Q: What surface does this nanobody cover on its target, the DNA mismatch repair protein MutS from Acidobacteriota?

A: An extended loop near the N-terminus and the helices beside it, where hydrophobic side chains mix with acidic ones. All structures and outcomes here are a model's predictions, with no experiment behind them.

Q: I number each chain sequentially, without an antibody numbering scheme.

Target: MTENNENAEVNEFEPIEIEITDTIDLHAFAPQDVKALVKIYLEEAYKKGFKMVRIIHGKGIGVQREIVKKILRETTFVKSFRTADELTGGGSGATIVYFDSDS

Starting nanobody: QVQLQESGGGLVQAGGSLRLTCALSERTSSIVAMGWFRQPPGKEREFVASLIWVTGSTHYTDSVKGRFTISRDNAENTLYLQMNSLKTEDTAVYYCAAGGFNYSQWDLGGAYWGQGTQVTVSS

Co-folded model of the target and the binder:
């Protein structure tokens, strides 16, 4: 029969690089881990050369959003940040972060 | 690139214990979380436990709470799963997985997996 090919090639036989992208979704993590994860994410994204990243924190009562904003104000390589608009995804549920260019 | 190597599986009687080990070839700040998944015979892979590396926060599927403990050794880049009070339904291939910022710790489809280690629990 025909099933001897290669369903397994995707994950089990080829190493996959763990890559950072220009977006982090904080819903994927427990609330108590968010502060540490955001700090590490910003450092790694900056080191990778991203000029802009998006942090998805949700719309709720804004606790995660305010934690994120406090971190952003304290992060020296962050140039500015703003609330995402509806067209760029997330609206008040996401924050767009701009890093210093040419740093 | 990261490579994961599991060990510690084997045959054990119900009620017994095993300790699984997952060694990382290197630790990078791009690895955010690690975890254990398992695939029972004839079933889909399922989440067992996860750990956020920097905080040490742990999460478990309900069927293993109180019996399994996930832990880490920061100095050795090693993840452990201590499995106590094993049941026949714990029989599965156990996979170590590592994920970056683009995964969910709740339903990690793993950015990178090990090759798996067989755990067989006999009654």
């Amino acid at each position: 029969m025909t099933e001897n090919n290669e369903n397994a090639e995707v994950n089990e036989f080829e190493p996959i690089e763990i890559e950072i992208t220009d977006t982090i979704d904080l819903h994927a993590f427990a609330p108590q881990d968010v502060k540490a994860l955001v700090k590490i994410y910003l450092e790694e994204a900056y080191k990778k050369g991203f000029k802009m990243v998006r942090i998805i924190h949700g719309k709720g009562i804004g606790v995660q959003r305010e934690i994120v904003k406090k971190i952003l104000r304290e992060t020296t390589f962050v140039k500015s940040f703003r609330t995402a608009d509806e067209l760029t995804g997330g609206g008040s549920g996401a924050t767009i972060v701009y890093f210093d260019s040419d740093s | 690139q990261v490579q994961l190597q599991e060990s510690g599986g084997g045959l054990v009687q119900a009620g017994g214990s095993l300790r699984l080990t997952c060694a990382l070839s290197e630790r990078t700040s791009s690895i955010v979380a690690m975890g254990w998944f398992r695939q029972p015979p004839g079933k889909e892979r399922e989440f067992v436990a996860s750990l956020i590396w920097v905080t040490g926060s742990t999460h478990y599927t309900d069927s293993v709470k109180g019996r399994f403990t996930i832990s880490r050794d920061n100095a050795e880049n090693t993840l452990y799963l201590q499995m106590n009070s094993l049941k026949t339904e714990d029989t599965a291939v156990y996979y170590c997985a590592a994920g970056g910022f683009n995964y969910s710790q709740w339903d990690l489809g793993g950015a990178y997996w090990g090759q798996g280690t067989q755990v067989t629990v006999s009654s």

The first step is S30->T in CDR1, where the serine grazes target I18 and E44. What happens?

A: The design is more likely to bind, by the model. T30 hydrogen-bonds to the backbone of target I18, and its branched side chain may steady it against that loop. This becomes the parent sequence, the best so far, on which the next edit is made.

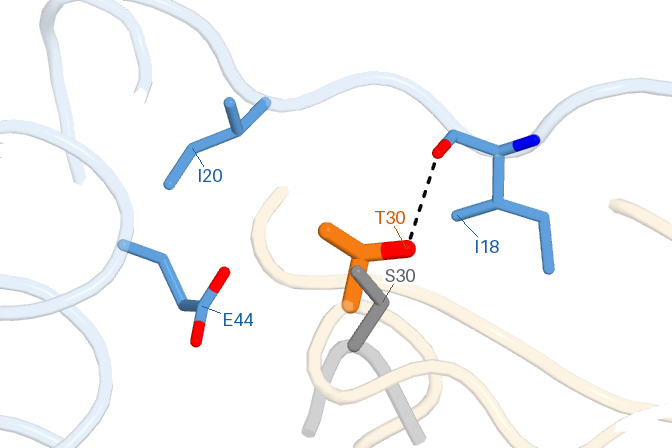
S30->T near target I18, I20 and E44, with the old side chain gray, the new one orange and the target blue. Dashes in these pictures mark polar contacts in a single prediction; some don't hold up in repeat predictions, and the text doesn't count them.

Q: F101 in CDR3 rests against target I20, I24, I40 and Y41. What about F101->I?

A: That is a large predicted loss, and the complex cannot be placed reliably. A shorter, branched side chain probably cannot fill this hydrophobic site as the ring does.

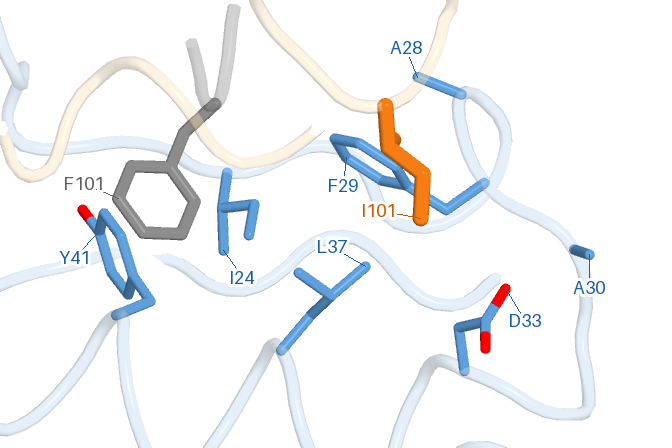
F101->I among target I24, F29, L37 and Y41.

Q: Next is I31->L/Q105->M. I31 in CDR1 brushes target I18, and Q105 in CDR3 has no lasting contact.

A: Predicted affinity is higher, and both edits are kept. L31 settles against target I18, M105 lightly touches target A28, and the nanobody's Q1 reaches target I16. Added nonpolar contact may explain it, though neither edit can be credited alone.

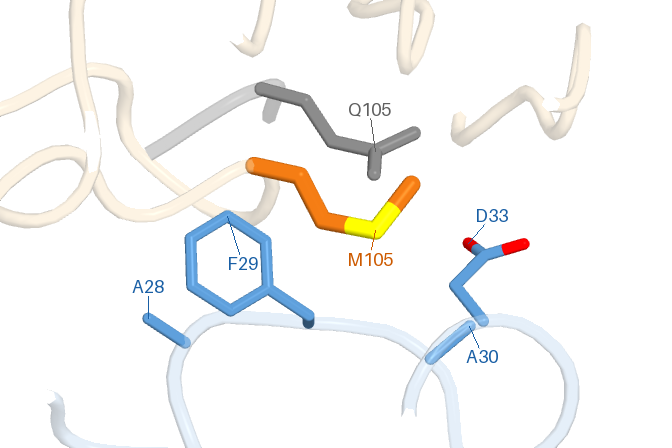
Q105->M beside target A28, F29, A30 and D33.

Q: And T30->S/L31->Y? T30 now bonds to the target's I18 backbone and leans on I18, I20 and E44, while L31 lies against I18.

A: The pair is far inferior by the score. The binder shifts, and although Y31 still meets target I18, S30 loses the hydrogen bond and only skims I20 and E44. This fits the earlier preference for threonine, but tyrosine's bulk may also contribute.

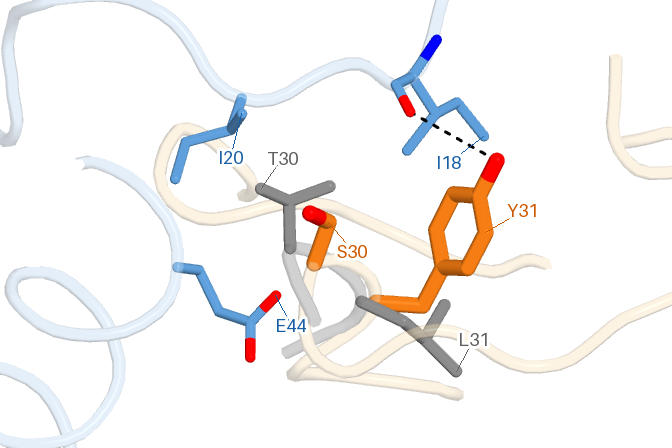
T30->S/L31->Y near target I18, I20 and E44.

Q: Take S29->G/L108->G. S29 in CDR1 touches and hydrogen-bonds to target E44; L108 in CDR3 has no consistent contact.

A: This gives a large predicted gain and a new parent sequence. G29 only grazes target I18 and G108 stays out of contact, but the binder repositions. Its Q3 and S25 now meet target I16, and its E26 forms a backbone-to-backbone hydrogen bond with that residue. Q1's contact and T30's bond to target I18 are lost. Glycine's flexibility may let CDR1 lie along the target loop, though either edit could be responsible.

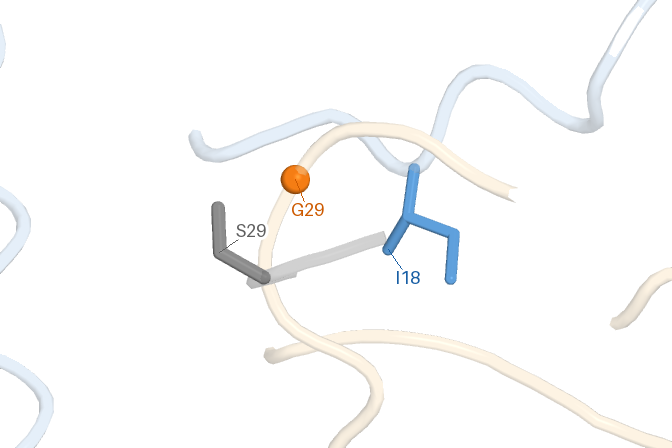
S29->G beside target I18.

Q: What does T58->N do in CDR2, where the threonine has no regular contact with the target?

A: It is predicted to be tolerated, with no real change. N58 makes no stable contact either, which probably explains it. The parent sequence stays.

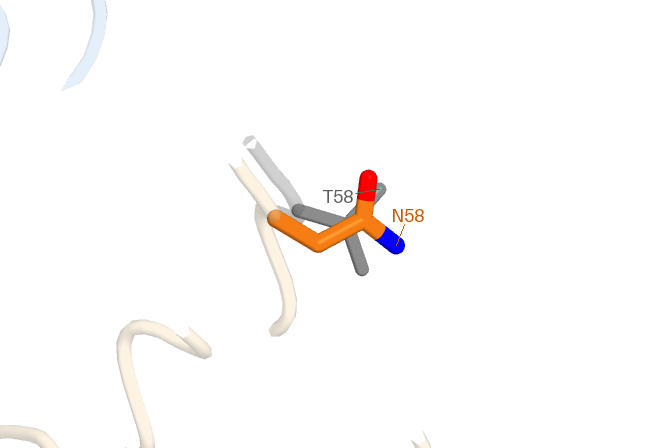
T58->N, with no target residue close enough to draw.

Q: F101 now touches target E44 as well as I20, I24, I40 and Y41. How does F101->R fare?

A: The design is much less likely to bind, by the model, and has no dependable pose. Even with E44 nearby, putting a charge among hydrophobic residues is probably costly.

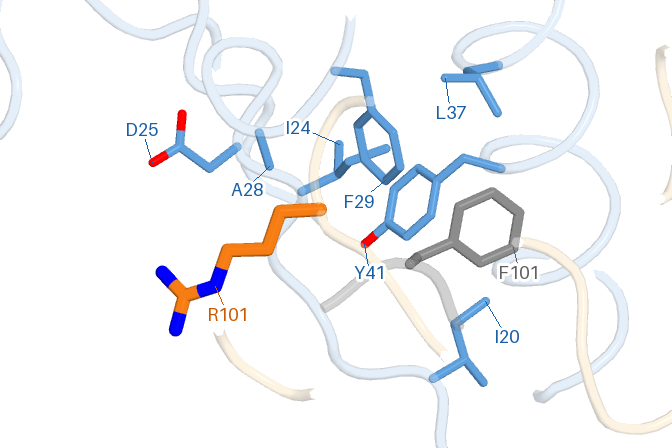
F101->R among target I20, I24, L37 and Y41.

Q: And F101->L, replacing the same ring?

A: Predicted affinity is lower. L101 keeps target I20, Y41 and E44 but loses I24 and I40, and the nanobody's S25 leaves target I16. Leucine seems to suit the chemistry while filling too little of the site.

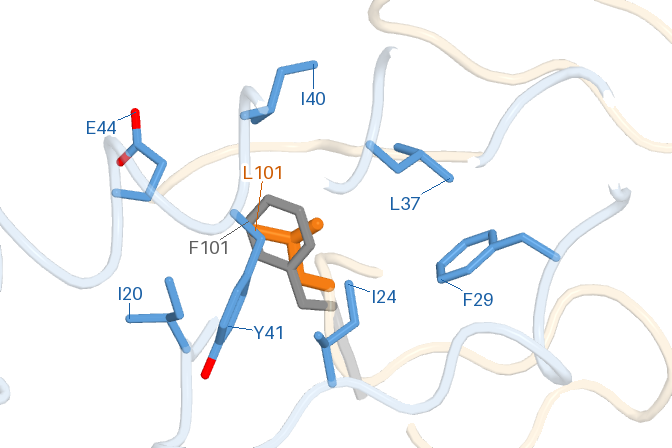
F101->L among target I20, I24, I40, Y41 and E44.

Q: Consider T28->P/L31->G in CDR1. T28 pairs its backbone with target I16 and I18, and L31 rests on I18.

A: It is predicted to be severely damaging, leaving the binder's position uncertain. Proline has no backbone NH to donate and glycine has no side chain to cover I18, so either could undo the grip on this loop.

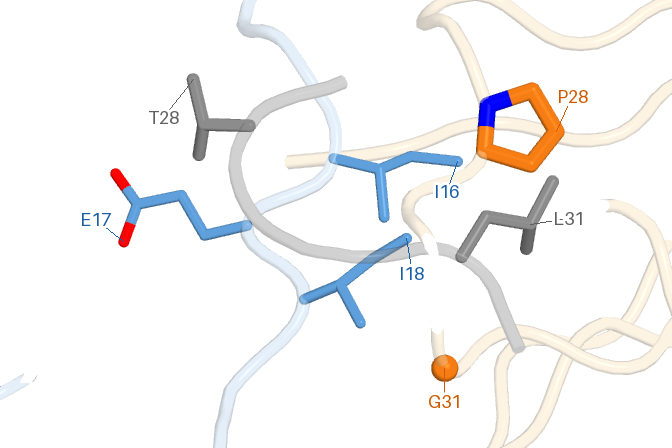
T28->P/L31->G along target I16, E17 and I18.

Q: M105 now shares a backbone hydrogen bond with target A28 and lies against F29 and A30. What follows from M105->D?

A: A large predicted loss. D105 holds no lasting contact. The nanobody's Y103 picks up target F29, but its H59 loses target A30 and D33, and its S25 loses target I16. A carboxylate probably suits this nonpolar patch poorly, especially near the acidic D33.

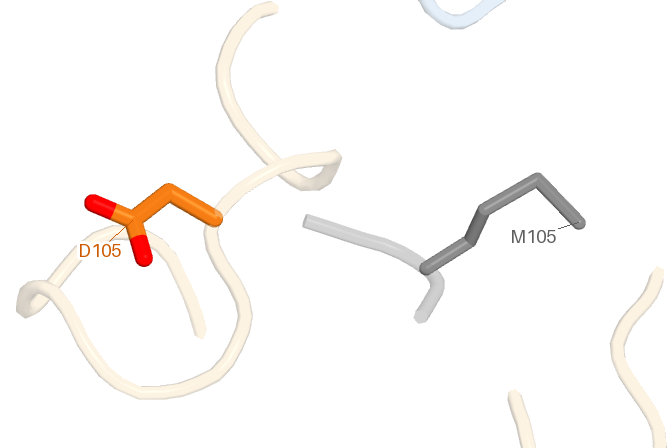
M105->D, with no target residue near enough to show.

Q: Now G29->N/S57->F. G29 skims target I18, and S57 in CDR2 hydrogen-bonds to target D33.

A: The variant is much inferior by the score, and no reliable complex emerges. Phenylalanine removes a hydroxyl partner for D33, while asparagine may restrict CDR1. Their effects cannot be separated.

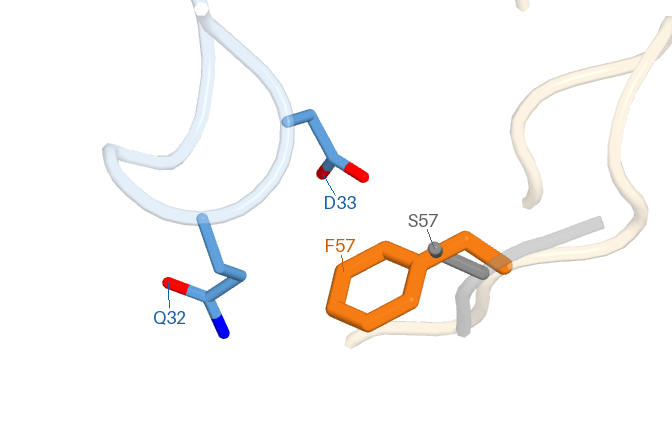
S57->F beside target Q32 and D33.

Q: What about E26->I, whose backbone bonds to that of target I16?

A: Predicted affinity is about level, so the edit is not kept. I26 meets target I18, the nanobody's S25 takes over the bond to target I16 and touches P15, and its Q5 reaches target F13. Its R27 loses target I16 and I18, however, and S25 no longer packs against I16. The trades seem to cancel.

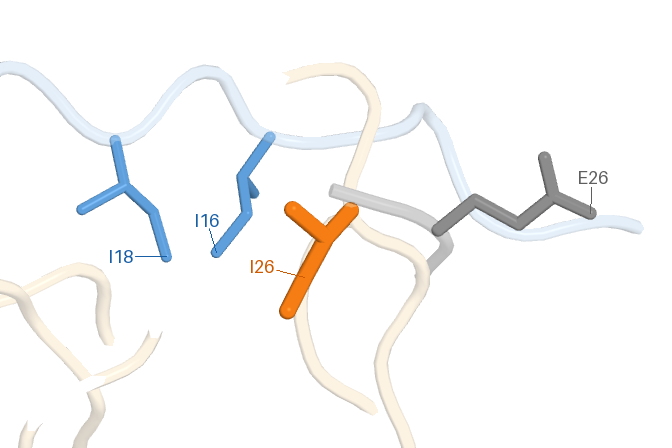
E26->I near target I16 and I18.

Q: Then G29->D/F101->L, changing the glycine beside target I18 and the ring that spans target I20, I24, I40, Y41 and E44?

A: The design is far less likely to bind, by the model. D29 has no settled contact, and L101 retains only target I20 and Y41. The nanobody's S25, E26 and R27 all lose contacts with target I16, despite new ones from its V32 to target L37 and its N102 to the target's E19 backbone. Leucine alone cost less, so aspartate probably adds harm, perhaps by disturbing CDR1 beside an acidic loop.

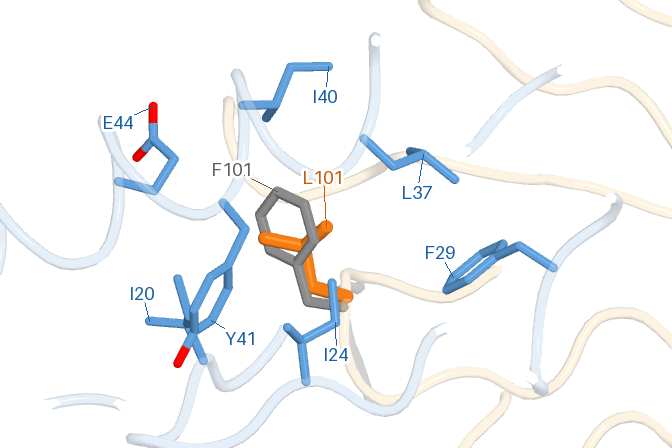
F101->L with target I20, I24, I40, Y41 and E44.

Q: Next, T55->K/Y112->L. T55 in CDR2 brushes target D33 and A36. Y112 in CDR3 covers target I16 and E17 and hydrogen-bonds to the E17 backbone.

A: The pair is predicted to be damaging. K55 touches target A36 and bonds to the target's Q32 backbone, while L112 keeps only target I16. Losing tyrosine's hold on E17 may outweigh what lysine adds, though neither edit is tested alone.

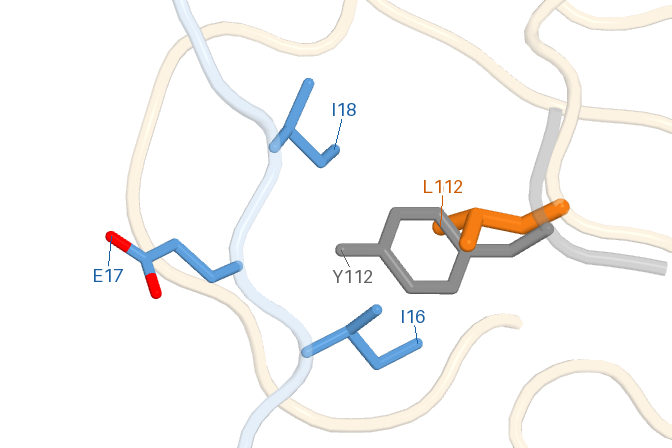
Y112->L beside target I16, E17 and I18.

Q: And T30->R/F101->H? T30 now hydrogen-bonds to target E44, and F101 occupies its hydrophobic site.

A: Predicted affinity is much lower, with no trustworthy pose. Histidine is smaller and more polar than phenylalanine, and arginine may be too long for threonine's place. Either could account for it.

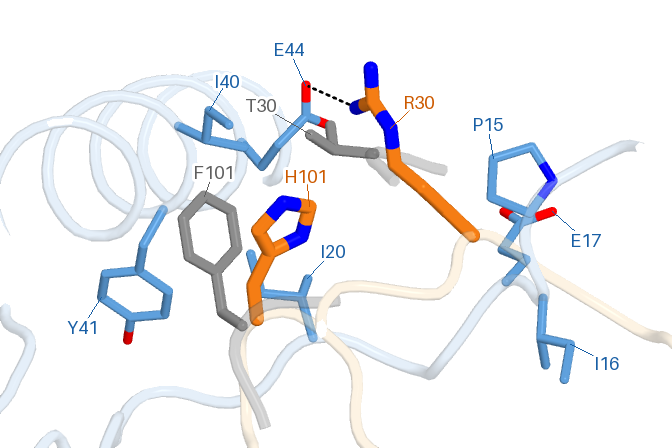
T30->R/F101->H near target I20, I40, Y41 and E44.

Q: Consider E26->D/H59->Y. E26 pairs its backbone with target I16; H59 in CDR2 touches target A30 and Q32 and bonds to D33.

A: The score is essentially unchanged, and the parent sequence stands. D26 keeps the backbone bond and meets target P15. Y59 preserves histidine's contacts and adds a bond to target Q32. The nanobody's T55 settles on target D33, while its M105 loses target A30. Both replacements seem able to do the old jobs.

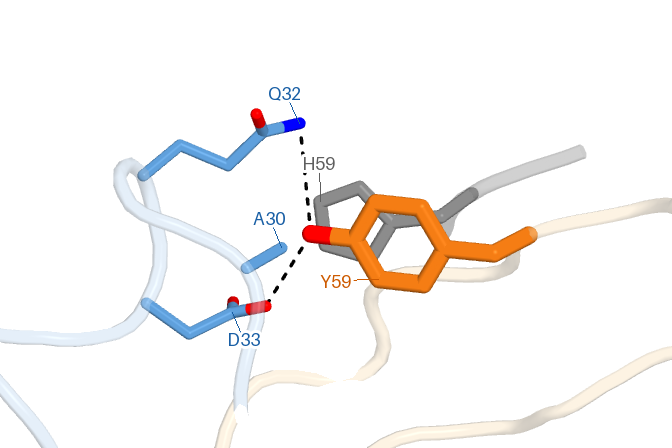
H59->Y beside target A30, Q32 and D33.

Q: What about T28->R/S57->N? T28 makes backbone bonds with target I16 and I18, and S57 bonds to target D33.

A: It is predicted to be tolerated, without a gain, and is not carried forward. R28 keeps both bonds, touches target P15 and E17, and forms a salt bridge with E17. N57 bonds to and rests on target D33. The nanobody's S25 and R27 lose target I16, which may offset these additions.

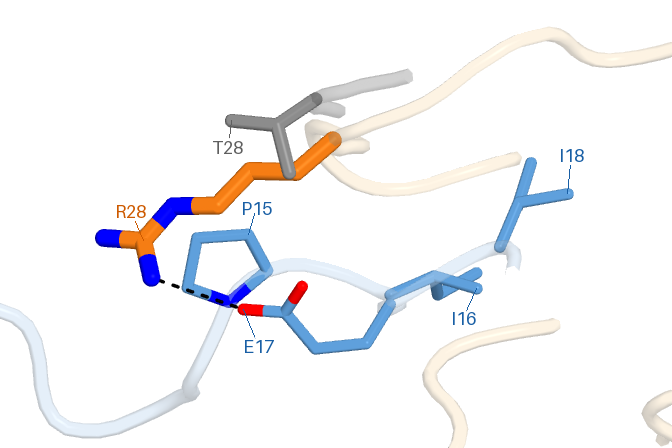
T28->R along target P15, I16, E17 and I18.

Q: Which design is best overall?

A: The one carrying S29->G/S30->T/I31->L/Q105->M/L108->G. It is far superior to the start by the score, and its interface is confidently predicted.

Final nanobody: QVQLQESGGGLVQAGGSLRLTCALSERTGTLVAMGWFRQPPGKEREFVASLIWVTGSTHYTDSVKGRFTISRDNAENTLYLQMNSLKTEDTAVYYCAAGGFNYSMWDGGGAYWGQGTQVTVSS

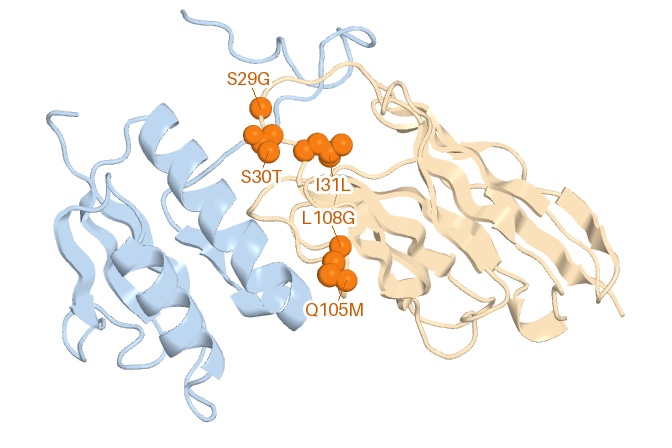
The final complex, target pale blue and nanobody pale orange, with side chains changed from the start as orange spheres.

Q: What does this target want from a binder?

A: The predictions favor phenylalanine at binder position 101, filling the site formed by target I20, I24, I40, Y41 and E44. They also favor CDR1 pairing its backbone with target I16 and I18 through positions 26 and 28, where side chains can vary, supported by G29, T30 and L31. The binder's Y112 holds the same loop.

Around target A28, F29 and A30, the favored design places hydrophobic M105 and W106. Target D33 takes hydrogen-bonding partners: serine or asparagine at binder position 57, and histidine or tyrosine at 59.

The predictions argue against smaller or charged residues at binder position 101 and aspartate at 105. With less certainty, because these edits come in pairs, they also discourage proline at 28, replacing G29, glycine or tyrosine at 31, phenylalanine at 57 and leucine at 112.